# Substitutions in a minibinder against a Bradyrhizobium protein

The target is a dinitrogenase iron-molybdenum cofactor biosynthesis domain-containing protein from Bradyrhizobium.

Target sequence: MKIDSTTFGTITIDGKTYEHDVVVRLSGEIVKRKKKLSKKLHGTSHVLSEDEARFLFERGCDQVVIGSGQMGNVHLSPEAEAYFERKGCEVLLKPTPEAIQMFNRSRARRIGLFHVTC

Starting binder: GSDRERERRRQMEEFMEFAEKMMNKYFEYYEENRGDMSEEERERFFRHMAEELEEELEAFERKFGPGDKELFERYERKFEKLMERLERLRKQ

All structures and effects described here are computed predictions, and none has been measured.

## 1. Position 44

The first mutant changes R to E at position 44, in the binder's second helix. R44 hydrogen-bonds to target T7 and the F8 backbone, and rests against T10.

Predicted affinity falls sharply, so the starting design remains the running best. The mutant has no reliable placement on the target, perhaps because glutamate cannot replace arginine's long reach and hydrogen-bond donors.

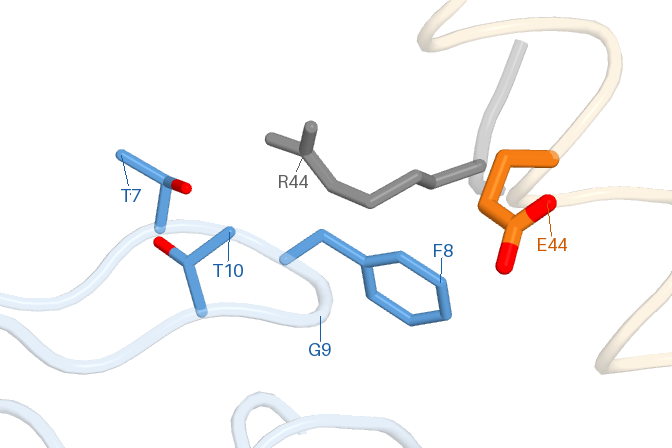
R to E at position 44 near T7, F8 and T10, with the old side chain gray, the new one orange and target residues blue. In every panel, a dashed line is a polar contact in that particular model; the description keeps to bonds found in a majority of the models.

## 2. Positions 41 and 44

This mutant combines E to K at position 41 with R to A at position 44. Both original residues contact target T7 and hydrogen-bond to the F8 backbone.

The pair brings a large predicted loss and is dropped. Again the binder's placement is uncertain. Disturbing both links to this target loop may be responsible, but the substitutions' effects cannot be separated.

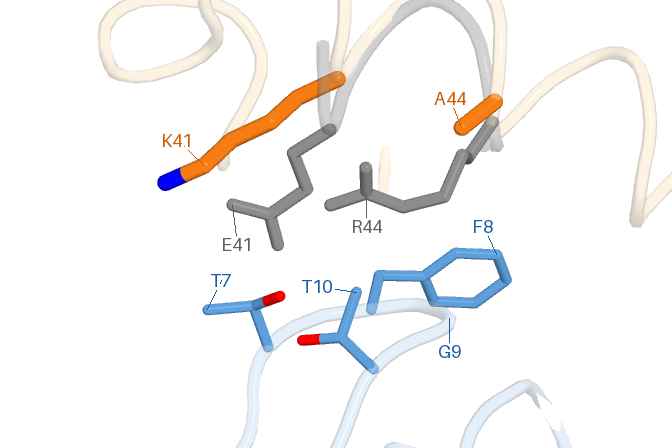
E to K at position 41 and R to A at position 44, beside target T7, F8 and T10.

## 3. Position 44

Next comes R to L at position 44, putting a hydrophobic side chain where arginine meets target T7, F8 and T10.

The mutant ranks worse and is discarded, with no dependable bound structure. Like glutamate and alanine, leucine lacks side-chain hydrogen-bond donors, suggesting that the starting design relies on arginine's polar tip.

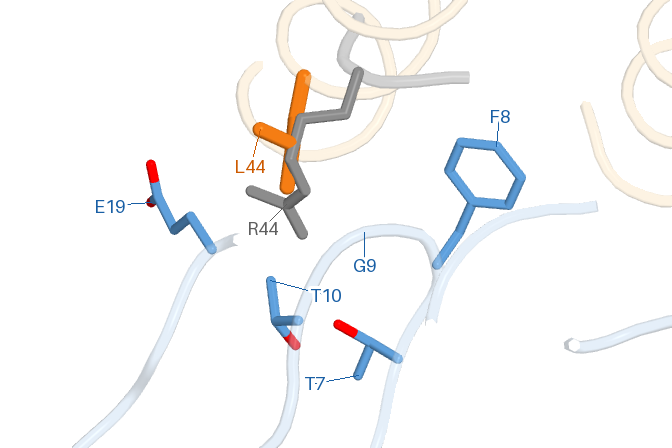
R to L at position 44, with target T7, F8, T10 and E19.

## 4. Position 25

In the first helix, the substitution is K to V at position 25. The lysine hydrogen-bonds to target N73.

This is predicted to improve binding and becomes the running best. V25 nestles against target M71, N73 and C118, and the binder shifts: its F18, M22 and Y26 gain contacts with target T44, H46 and F8, respectively. Binder Y26 loses M71, and E41 loses F8. A shorter side chain probably lets the helix settle more favorably.

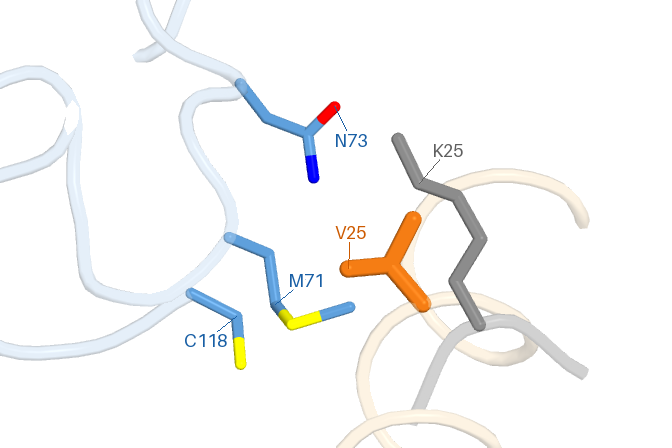
K to V at position 25, near target M71, N73 and C118.

## 5. Position 22

One turn earlier comes M to V at position 22, where methionine lies against target H46.

Predicted affinity rises, and V22 joins V25 in the running best. Valine keeps the H46 contact, while binder F18 reaches target V47 and binder R44 leaves target G9. The compact side chain may fit with less loss of flexibility than methionine.

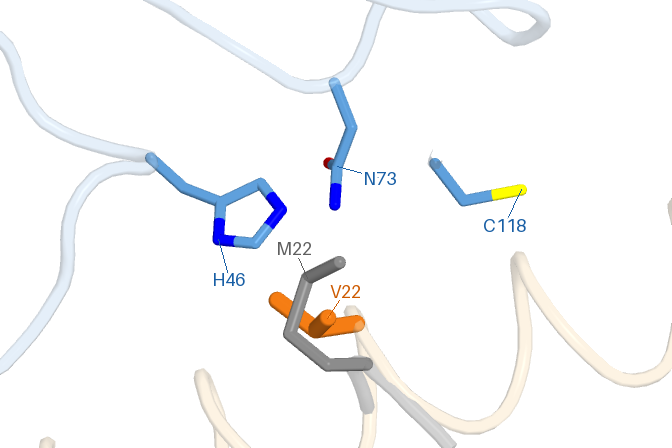
M to V at position 22, with target H46, N73 and C118.

## 6. Position 56

This mutant carries E to H at position 56, a second-helix site with no persistent target contact.

It is predicted to be deleterious and is set aside. H56 only grazes target T44, and the contacts do not explain the loss.

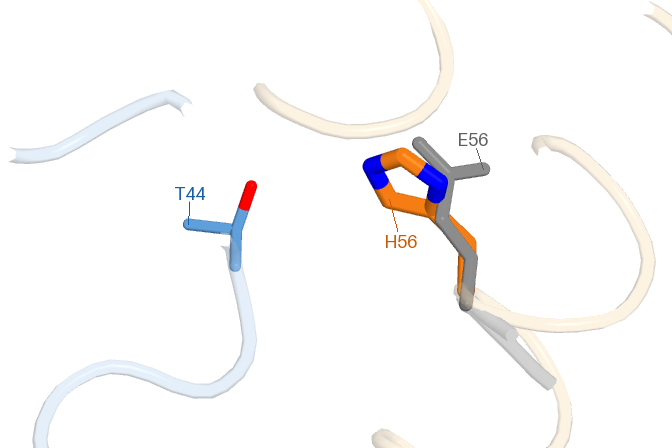
E to H at position 56, near target T44.

## 7. Position 26

The substitution Y to S at position 26 removes a first-helix ring that contacts target F8 and C118.

The change is predicted to be neutral and is not retained. S26 just brushes target M71 and C118. Binder V22 gains target N73 and C118, and E41 regains its bond to the F8 backbone. These gains may offset the missing ring and the lost contacts of binder F18 with T44 and V47, and of V25 with C118.

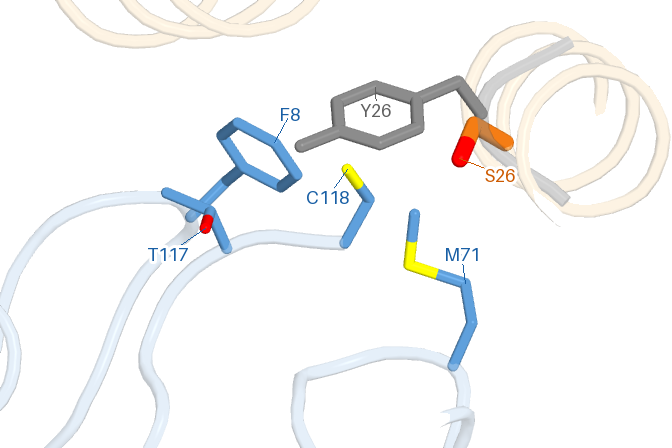
Y to S at position 26, among target F8, M71, T117 and C118.

## 8. Positions 32 and 56

Here E to R at position 32 accompanies E to H at position 56. Binder E32 skims target M71, while E56 has no lasting partner.

The combination ranks worse, leaving the running best unchanged. R32 makes fuller contact with M71, and H56 again grazes target T44. Since H56 alone gives a predicted loss, it could account for this one.

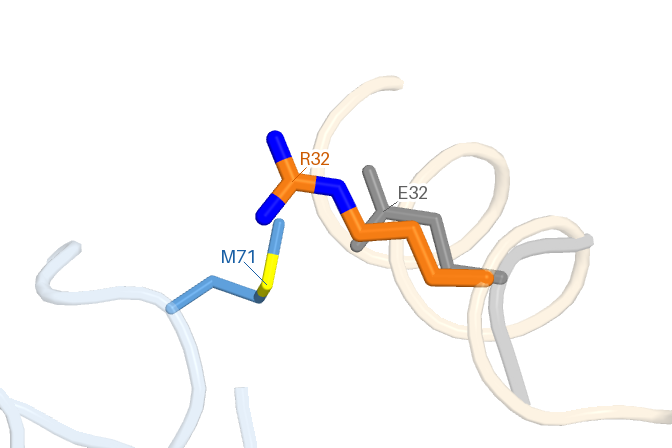
E to R at position 32, beside target M71.

## 9. Positions 15 and 18

The first helix receives F to H at position 15 and F to Y at position 18. F15 lightly contacts target G43, and F18 lies against T44, H46, V47 and H75.

Together they are predicted to impair binding, and neither is kept. H15 loses its contact. Y18 hydrogen-bonds to T44 and H46 but leaves V47 and H75. The new bonds may not repay the lost nonpolar contact, though either substitution could be responsible.

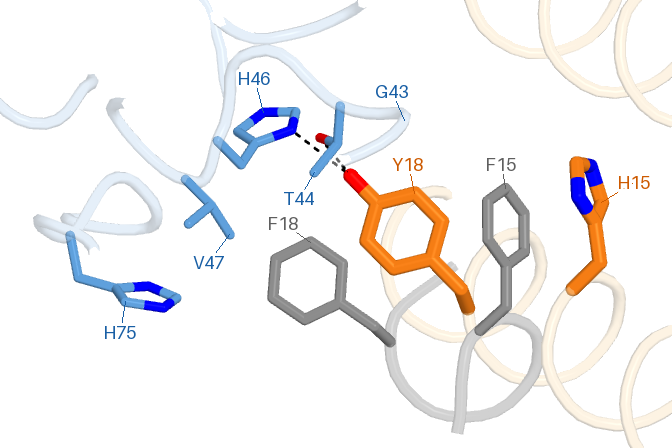
F to H at position 15 and F to Y at position 18, with target G43, T44, H46, V47 and H75.

## 10. Positions 25 and 63

This mutant pairs V to D at position 25 with K to L at position 63. Binder V25 contacts target M71 and C118, while K63, in the second helix, has no stable partner.

The result is a predicted gain, and both substitutions enter the running best alongside V22. D25 keeps M71 and hydrogen-bonds to target N73, while L63 brushes target H42 and G43. Binder K21 also bonds to N73, V22 touches it, and R62 bonds to the target's K39 backbone, although F18 loses T44 and V47.

Aspartate may combine valine's short reach with hydrogen bonding, but its contribution cannot be separated from leucine's.

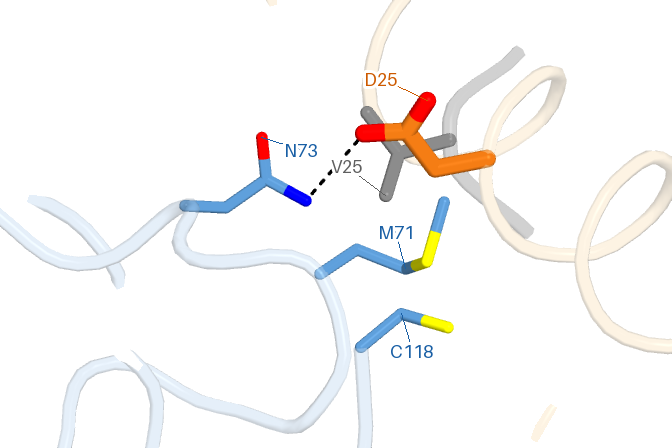
V to D at position 25, near target M71, N73 and C118.

## 11. Positions 35 and 45

The substitutions are G to E at position 35 and F to V at position 45. G35 sits in a binder loop without steady target contact, and second-helix F45 rests on target F8.

A large predicted loss follows, and the pair is dropped. E35 finds no partner, and V45 still meets F8. Binder Y26 gains a hydrogen bond to target T117, but E28 loses target M71 and Y29 loses Q70. Either a less flexible loop or the missing ring could be responsible.

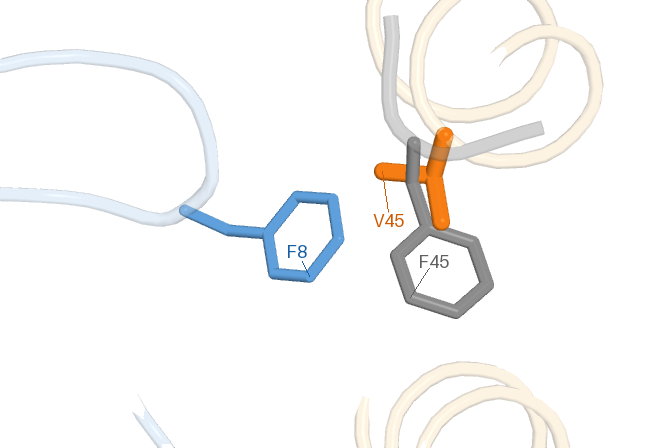
F to V at position 45, beside target F8.

## 12. Position 67

This mutant has G to K at position 67, a loop site with no regular target contact.

Predicted affinity is about the same, and the running best stands. Lysine also finds no partner, which probably explains the lack of effect.

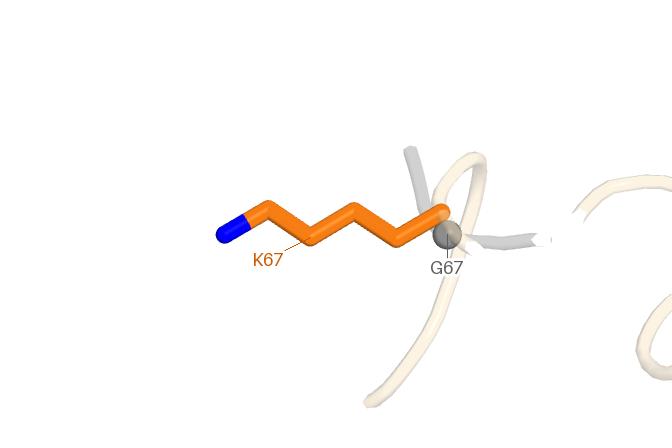
G to K at position 67, with no target residue close enough to be drawn.

## 13. Position 47

The second helix takes R to Y at position 47, where arginine has no sustained target contact.

The mutant ranks about equally and is not adopted. Tyrosine does not engage the target either, so this site appears to contribute little.

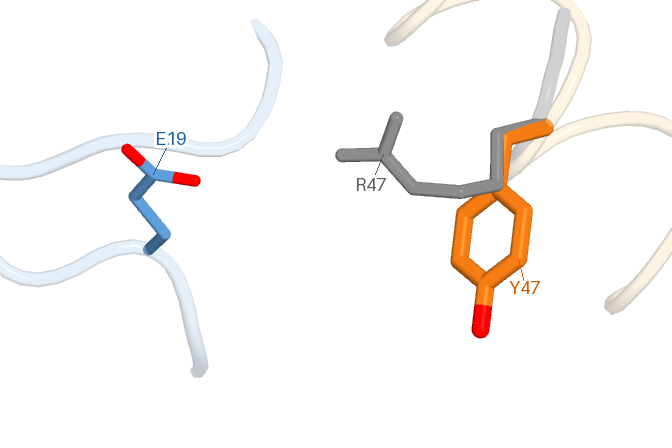
R to Y at position 47, with target E19.

## 14. Positions 18 and 26

Two rings are replaced, through F to N at position 18 and Y to L at position 26. F18 contacts target H46 and H75, and Y26 contacts F8 and C118.

Predicted affinity falls, so both rings stay. L26 keeps tyrosine's partners, but N18 only skims target V47 and H75. Binder E28 and Y29 lose target M71 and Q70, respectively. Serine's earlier tolerance at position 26 makes N18 the likelier cause, though it is not tested alone.

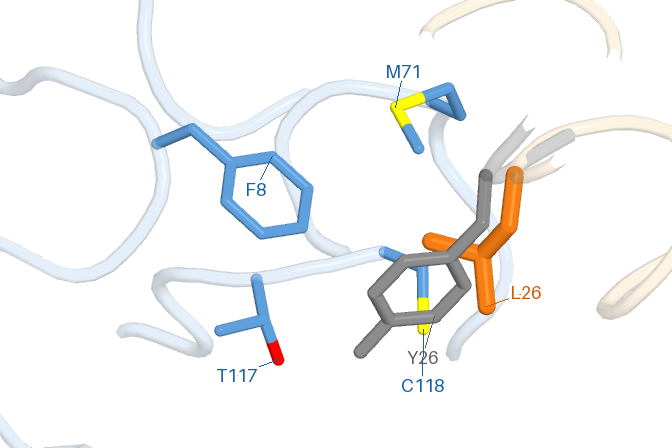
Y to L at position 26, among target F8, M71, T117 and C118.

## 15. Positions 21 and 26

This mutant joins K to H at position 21 with Y to I at position 26. First-helix K21 hydrogen-bonds to target N73, and Y26 meets F8 and C118.

The pair is predicted to be strongly deleterious and is discarded. H21 loses the bond, and I26 trades F8 for target M71. Binder R47 gains a salt bridge to target E19 and M49 reaches F8 and C118, while E28 loses M71 and R62 loses the K40 backbone. The missing N73 bond or isoleucine's branched shape may unsettle the interface.

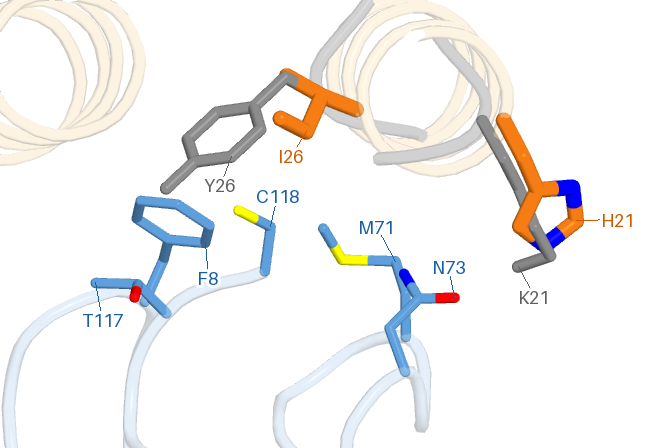
K to H at position 21 and Y to I at position 26, with target F8, M71, N73, T117 and C118.

## 16. Position 45

Now F to V at position 45 is made alone, replacing the ring that rests on target F8.

The mutant ranks far worse and is rejected. Its contacts change as in mutant 11, including the losses at target M71 and Q70, so valine suffices to explain that predicted loss. Although V45 touches F8, a larger aromatic side chain probably fills the space better and supports the neighboring helix.

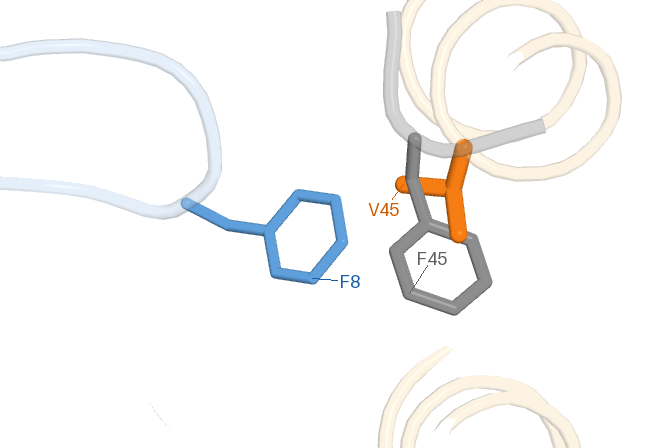
F to V at position 45, next to target F8.

## 17. Positions 50 and 59

The second helix receives A to G at position 50 and A to G at position 59. A50 has no consistent target contact, while A59 sits against target G43.

Predicted binding is essentially unchanged, and neither is kept. G50 stays unengaged and G59 only brushes G43. Binder L63 settles against target H42 and G43, and Y26 bonds to T117, perhaps offsetting the lost methyl contact and R62's lost bond to the target's K40 backbone.

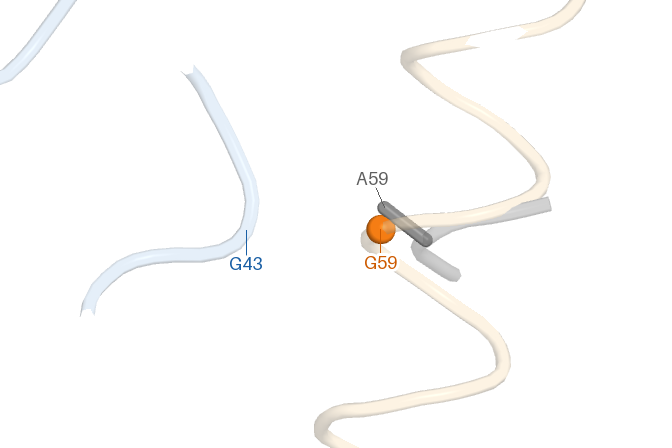
A to G at position 59, beside target G43.

## What this target wants

The overall best is mutant 10, which shows a large predicted gain over the start. It carries M to V at position 22, K to D at position 25 and K to L at position 63.

Final binder: GSDRERERRRQMEEFMEFAEKVMNDYFEYYEENRGDMSEEERERFFRHMAEELEEELEAFERLFGPGDKELFERYERKFEKLMERLERLRKQ

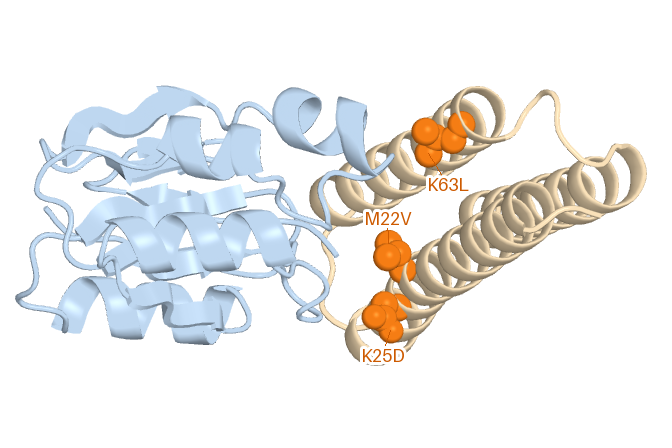
The final complex, with the target pale blue, the binder pale orange and side chains that differ from the start as orange spheres.

The predictions favor aromatic F45 against target F8, which binder Y26, Y29 and H48 also surround, and arginine at position 44 beside target T10. They favor short side chains at positions 22 and 25: valine against target H46, and valine or aspartate against M71. In the best design, binder D25 and K21 hydrogen-bond to target N73, and F18 meets H46 and H75, though these roles are not tested singly. Binder E55 forms a salt bridge with target K39, and R62 bonds to the K39 and K40 backbone.

The predictions argue against replacing R44, shrinking F45 to valine or placing histidine at position 56 and, less certainly, against polar substitutions at position 18. They tolerate the substitutions tried at positions 47, 50, 59 and 67, and serine at position 26.